Side-chain replacements in a nanobody directed at the protease Prp

The target was Prp from Lactobacillaceae, a cysteine protease that processes a ribosomal protein. The site was a largely helical surface, bordered by a strand and a loop.

Target sequence: MIQANFYRDEQGYISHFRITGHADSGVYGHDIVCAAVSATAIGTVNSLQTLAGLKPKIAADQQNGGLLDVNINLDTNNDKRLISQVLLENLYGTLKSIETNYGDYISLNNDSQQEKIRG

Starting nanobody: QVQLVESGGGSVQAGGSLRLSCAASGSTSSVTMYGWFRQAPGKEREGVAALAPSSGRKYYADSVKGRFTVSLDNAKNTVYLQMNSLKPEDTALYYCAAYEVRFGGGPSPSLKIYWGQGTQVTVSA

Folding the sequences together gives this model.
């Protein structure tokens, strides 16, 4: 099962995301979702550099079941920070759409905002 | 293609309230983030508030936090900015923006920003 976790700083900005379990398992449904998640996440990491002008810290491990761990330094100007959040909220929204349609293969967690709304 | 039309601007005394509206039309389901911006004379445009439709997350500039509230009515595709405890320094032309992330024909995504024409807010001492 793919796990996608988003972490927010004290001001509510997404500063970290981590995706695990996207390695090829030989299960057809899992591998299709894995490819969609990986392409979207890699595209987002690239866009943080090319569109937001940021240098994310990336840890990736393709040999241990799939790990992508991305930390974003938001000590930057307001314009770059806003662009970074547009890109990261797009990643979150895309993964949420995948989870809605393929919930057996992916679990999406947003641990700083959703808890206050779920009362 | 997204079109944005702001309304609700006007003049108010310090301490007063206004509500701005931004009616969005077109391909609004593709919008990743709505934003409110403002530009005072002689100053650069600055972000005021933003709302991500998918997560429900709201973002505010420090100068307006606790006084302004952004919200979205999905049924009307309308973004609101509720401005309370207004100060003379809030005087500006207020713009609505919509952000769309596109993964076009290449490996790199692109960012499309749609702007409204703006609505004037004037706060007198």

All structures and binding changes described here were computational predictions, not experimental observations. Residues were numbered sequentially along each chain, without an antibody numbering scheme.

At the start, the nanobody's binding loops CDR1 and CDR3 lay across the target helix that includes Leu82, Val86 and Asn90, while CDR2 met target Arg8, Glu89 and Lys96. Each candidate was built from the incumbent, the best design so far, and compared with it.

1. The first candidate combined Met33→Leu in CDR1 with Val101→Tyr in CDR3. Met33 had rested on target Gln85 and Val86, and Val101 on Asn90. Computationally, it bound far less favorably than the starting design, which remained the incumbent. No reliable binding arrangement emerged. Tyrosine may have been too bulky, but neither replacement could be blamed individually.

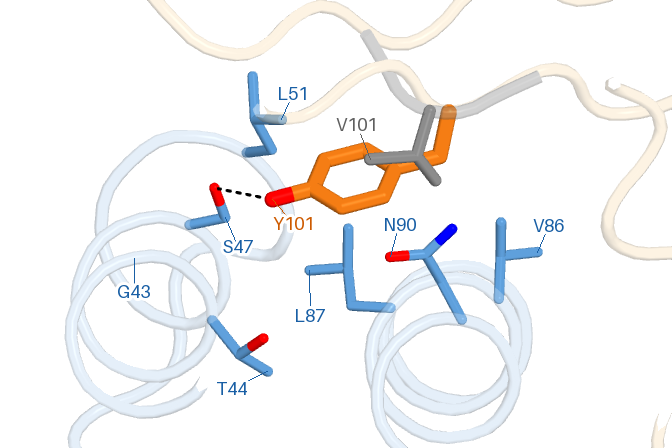
Val101→Tyr near target Val86, Leu87 and Asn90, with the old side chain gray, the new one orange and target residues blue. Only one of the repeated predictions is pictured each time, with dashes for its possible hydrogen bonds; the description keeps to bonds found in a majority of the models.

2. Ser110→Arg changed a CDR3 residue that only grazed target Leu51. The model indicated essentially unaltered binding, and serine stayed. Arginine found no lasting partner, suggesting that its length and charge went unused at the edge of the interface.

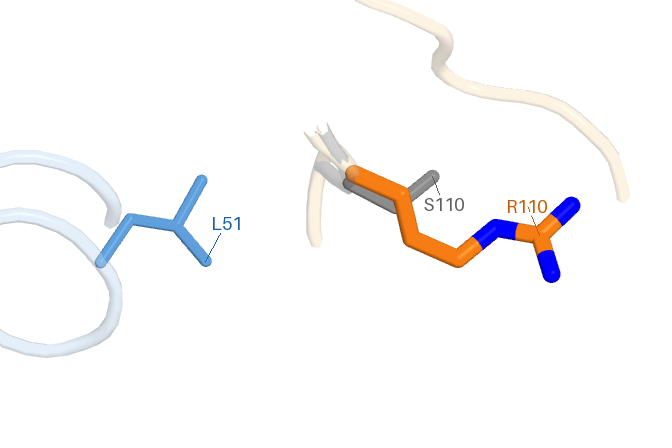
Ser110→Arg beside target Leu51.

3. Arg57→Lys replaced a CDR2 residue that lay against target Arg8, one positive charge beside another. Predicted binding held roughly steady, and the incumbent stood. Lysine touched target Arg8 and Gly12 but, being positive too, probably offered little electrostatic relief.

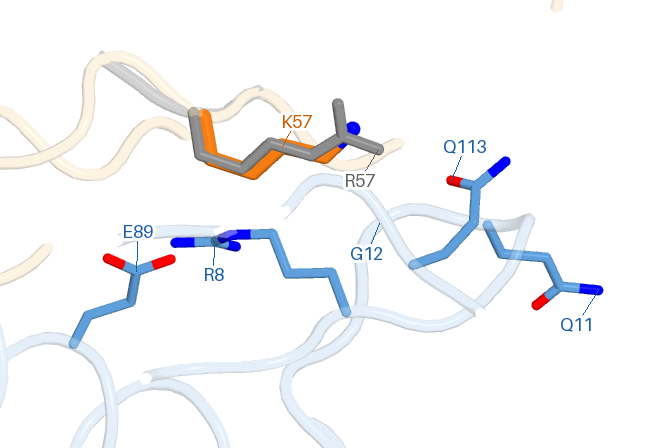
Arg57→Lys with target Arg8, Gly12 and Glu89.

4. Arg57→Tyr changed the same neighbor of target Arg8, together with Phe103→Leu in CDR3, where phenylalanine had brushed target Asn90. The modelled interaction was stronger, and this candidate became the incumbent. Tyr57 lay against target Arg8 and Gly12, while Leu103 made no consistent contact. Removing the charge repulsion was a plausible cause, although the two replacements were not separated.

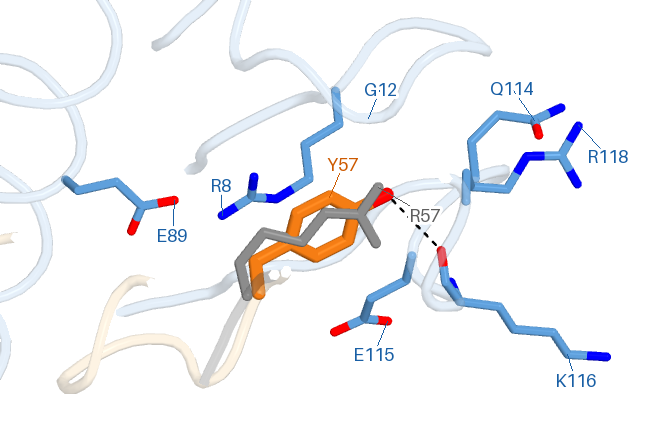
Arg57→Tyr with target Arg8, Gly12 and Glu89.

5. Tyr99→Phe removed the hydroxyl from a CDR3 ring that rested on target Val86. The candidate was computed to bind comparably to the incumbent and was not adopted. Phenylalanine touched target Leu82 and Val86, suggesting that the ring alone sufficed on this hydrophobic patch.

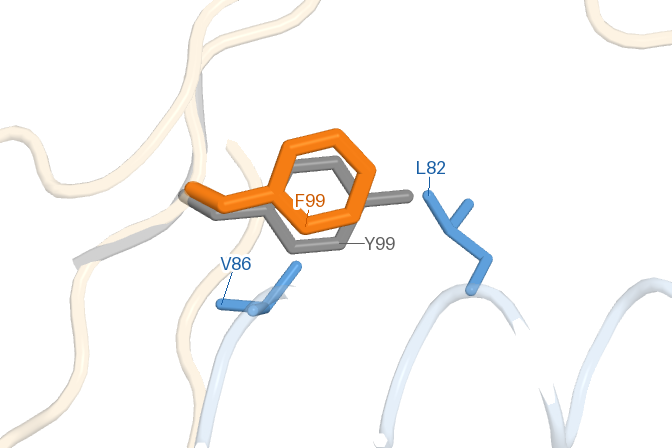
Tyr99→Phe beside target Leu82 and Val86.

6. Thr32→Trp in CDR1 was paired with Ser55→Leu in CDR2. Thr32 had contacted target Val86, Glu89 and Asn90, hydrogen-bonding to the last; Ser55 had hydrogen-bonded to Glu89 and touched Tyr92. The prediction was severely impaired binding, and both replacements were dropped. The complex could not be modelled with confidence. Crowding by tryptophan, loss of the serine's hydrogen bond, or both could have been responsible.

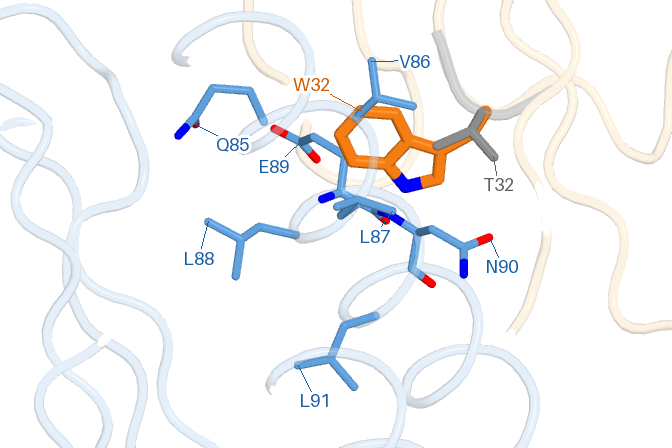
Thr32→Trp laid onto the earlier design's pose, near target Val86, Glu89 and Asn90.

7. Thr32→Val exchanged the hydroxyl that bonded to target Asn90 for a methyl group. Binding rose, according to the model, and Val32 entered the incumbent. Valine kept the contacts with target Val86, Glu89 and Asn90 without the hydrogen bond. Burying a hydroxyl means stripping away its water, and that bond may not have repaid the cost.

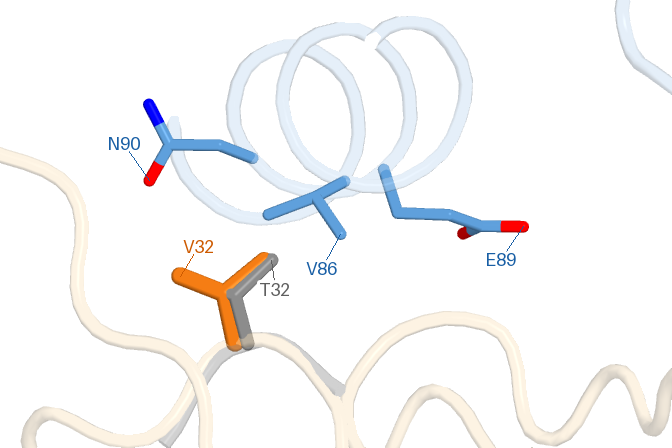
Thr32→Val with target Val86, Glu89 and Asn90.

8. Tyr57→Trp and Val101→Leu enlarged two side chains, the first touching target Arg8 and Gly12, the second Leu87 and Asn90. The predicted interaction was far weaker than the incumbent's, so neither was kept. Yet both retained their partners, and Trp57 added contact with target Gln114 and a hydrogen bond to the Gly12 backbone. The contacts did not explain the loss, though the extra bulk may have strained the fit.

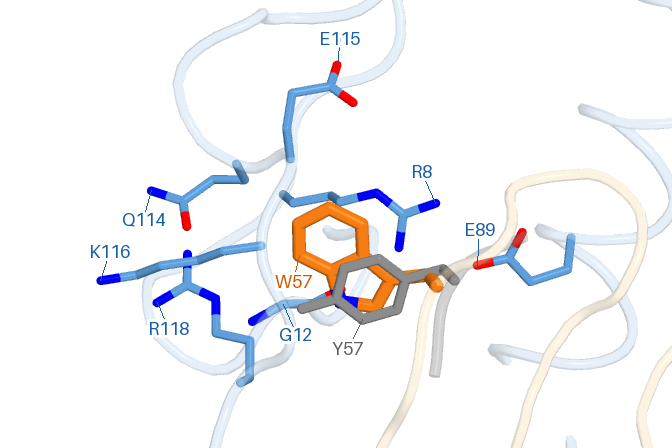
Tyr57→Trp with target Arg8, Gly12 and Gln114.

9. Ser110→Ile put a branched hydrophobic residue where serine skimmed target Leu51. In the calculation, this candidate bound less favorably than the incumbent and was discarded. Isoleucine gained no stable contact, and binder Val101 lost touch with target Leu87. CDR3 may have shifted, but the cause of the decline remained uncertain.

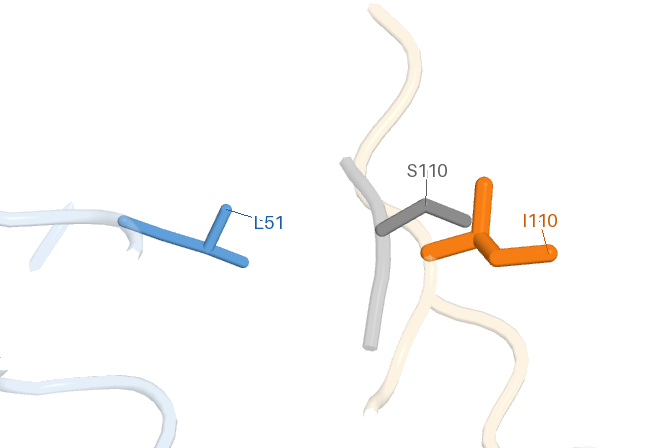
Ser110→Ile beside target Leu51.

10. Val32→Thr restored the original residue against target Val86, Glu89 and Asn90, while Tyr57→Thr removed the ring lying on Arg8 and Gly12. The model returned about the same binding, leaving the incumbent in place. Both threonines kept those contacts, with Thr32 hydrogen-bonding to target Asn90 and Thr57 to Arg8. Since threonine at position 32 had earlier trailed valine, Thr57 probably made up the difference.

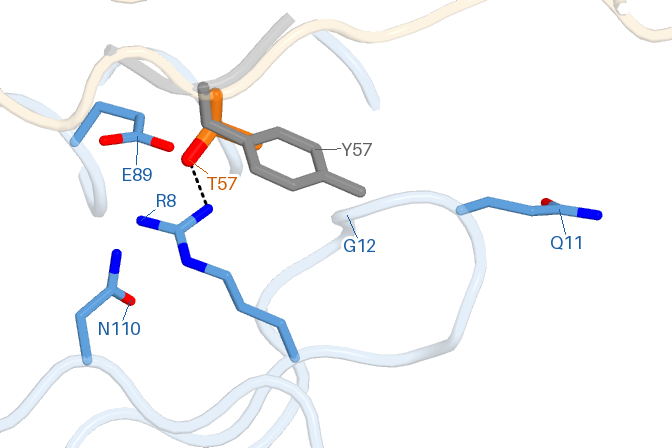
Tyr57→Thr with target Arg8, Gly12 and Asn110.

11. Val32→Ala shortened the side chain facing target Val86, Glu89 and Asn90, again alongside Tyr57→Thr next to Arg8 and Gly12. Predicted binding rose, and both replacements were carried forward. Ala32 touched only target Asn90, Thr57 hydrogen-bonded to Arg8 and touched Gly12, and binder Tyr59 also reached Gly12. This candidate differed from the previous one only at position 32, so alanine appeared preferable to threonine, perhaps because it fitted the helix without burying a hydroxyl.

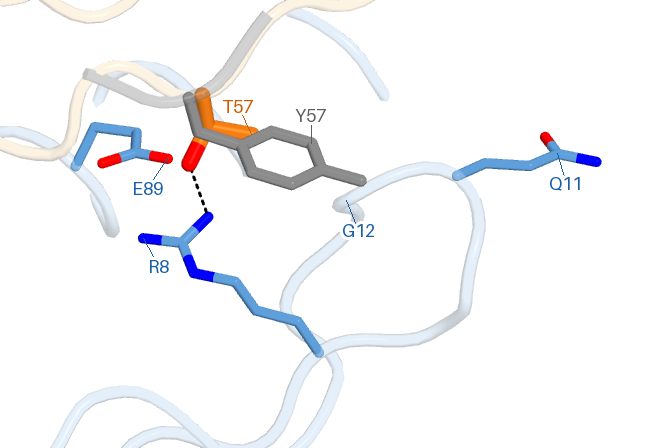
Tyr57→Thr with target Arg8, Gln11, Gly12 and Glu89.

12. Ser54→Asp and Tyr59→Phe both altered CDR2. Ser54 had made a backbone hydrogen bond to target Lys96; Tyr59 had hydrogen-bonded to Arg8, Gln85 and Glu89 and rested on Gly12 and Tyr13. The modelled interaction roughly matched that of the incumbent, which was retained. Asp54 kept the backbone bond and reached target Gly93, whereas Phe59 held only Gly12 and Tyr13. Either the tyrosine's hydrogen bonds contributed little overall, or aspartate offset their loss.

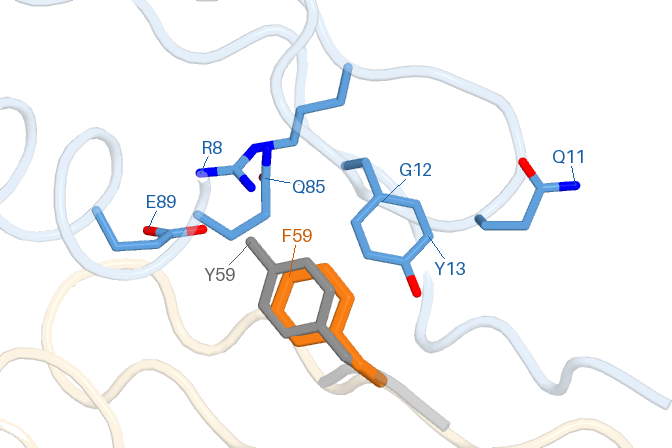
Tyr59→Phe with target Arg8, Tyr13, Gln85 and Glu89.

13. Ala52→Lys introduced a long, positive side chain where a CDR2 methyl group met target Glu89. Computationally, the candidate bound far less favorably than the incumbent, and alanine stayed. The model found no dependable placement for the nanobody. Although lysine can pair with glutamate, there was probably too little room for it here.

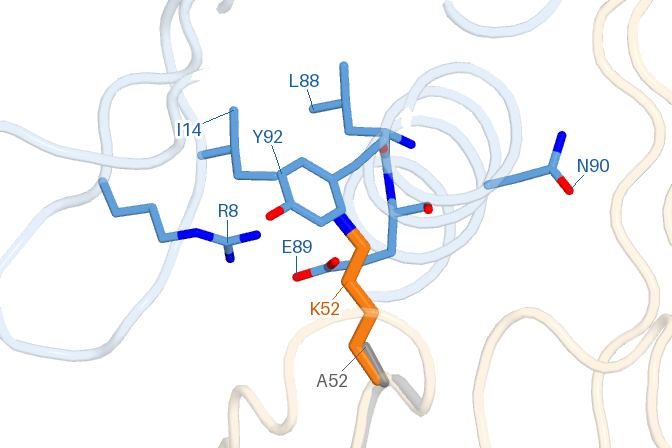
Ala52→Lys laid onto the earlier design's pose, near target Arg8, Glu89 and Tyr92.

14. Ser54→Tyr and Ser110→Leu replaced the serines that bonded through the backbone to target Lys96 and grazed Leu51, respectively. Predicted binding was essentially unaltered, and neither was adopted. Tyr54 preserved the bond and touched target Asn90 and Gly93, while Leu110 found no steady partner. Binder Tyr99 gained target Leu82 and Ile83, but binder Met33, Val101 and Leu103 lost their respective contacts with Glu89, Leu87 and Gly43. Gains and losses may have cancelled.

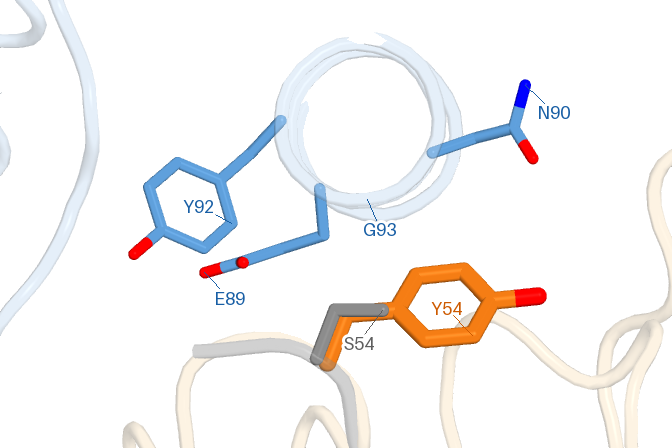
Ser54→Tyr with target Asn90, Tyr92 and Gly93.

15. Pro109→Asp replaced a CDR3 proline resting on target Ser47. Binding held about level in the model, and proline was retained. Aspartate touched target Leu51 instead, suggesting that this peripheral position could trade one contact for another at little cost.

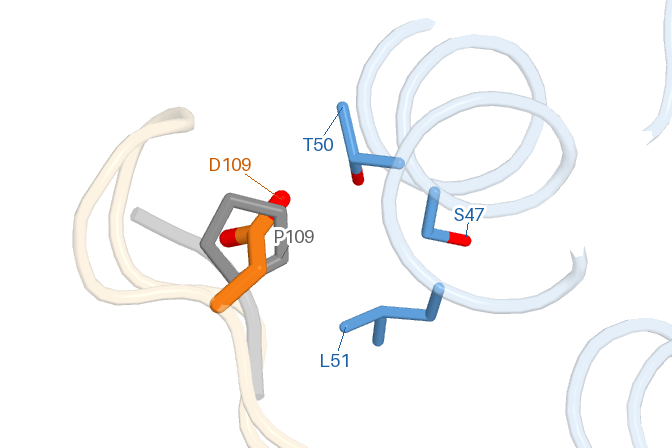
Pro109→Asp with target Ser47, Thr50 and Leu51.

The best design overall was candidate 11, which differed from the start by Thr32→Ala, Arg57→Thr and Phe103→Leu. It was predicted to bind far better than the starting nanobody, with a confidently modelled interface.

Final nanobody: QVQLVESGGGSVQAGGSLRLSCAASGSTSSVAMYGWFRQAPGKEREGVAALAPSSGTKYYADSVKGRFTVSLDNAKNTVYLQMNSLKPEDTALYYCAAYEVRLGGGPSPSLKIYWGQGTQVTVSA

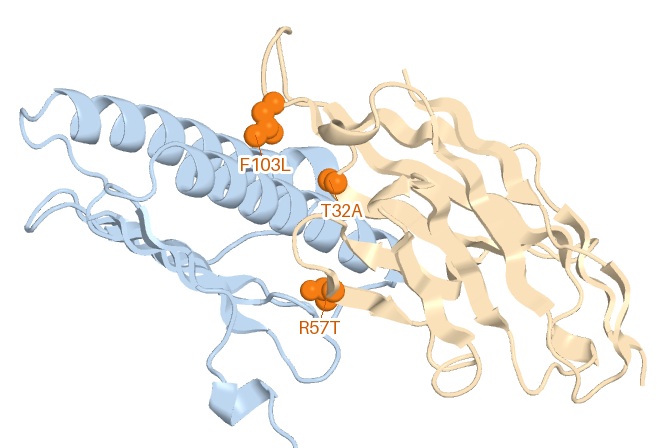
The final complex, with the target pale blue, the binder pale orange and side chains that differ from the start as orange spheres.

Against Prp, the predictions favored compact side chains facing the helix around target Glu89 and Asn90. Binder position 32 did better with alanine or valine than with threonine, and position 52 much better with alanine than with lysine. Beside target Arg8, the favored designs had an uncharged residue at position 57, with hydrogen-bonding threonine apparently the best tried. Binder Ser55 and Tyr59 supplied hydrogen bonds to target Glu89, although neither bond was shown to be essential. Binder Met33, framework Phe37, Tyr99, Val101 and Leu111 provided hydrophobic cover for target Leu82, Ile83, Val86 and Leu87.

The predictions argued against a long side chain at binder position 52, isoleucine at 110 and, more tentatively, positive charge at 57. Added bulk at 32 or 101 also looked risky, though it was tested only in paired replacements. Candidates changed at 54, 99 or 109 showed no predicted gain. Overall, the model appeared to favor an uncrowded fit with compatible charges over simply adding contacts.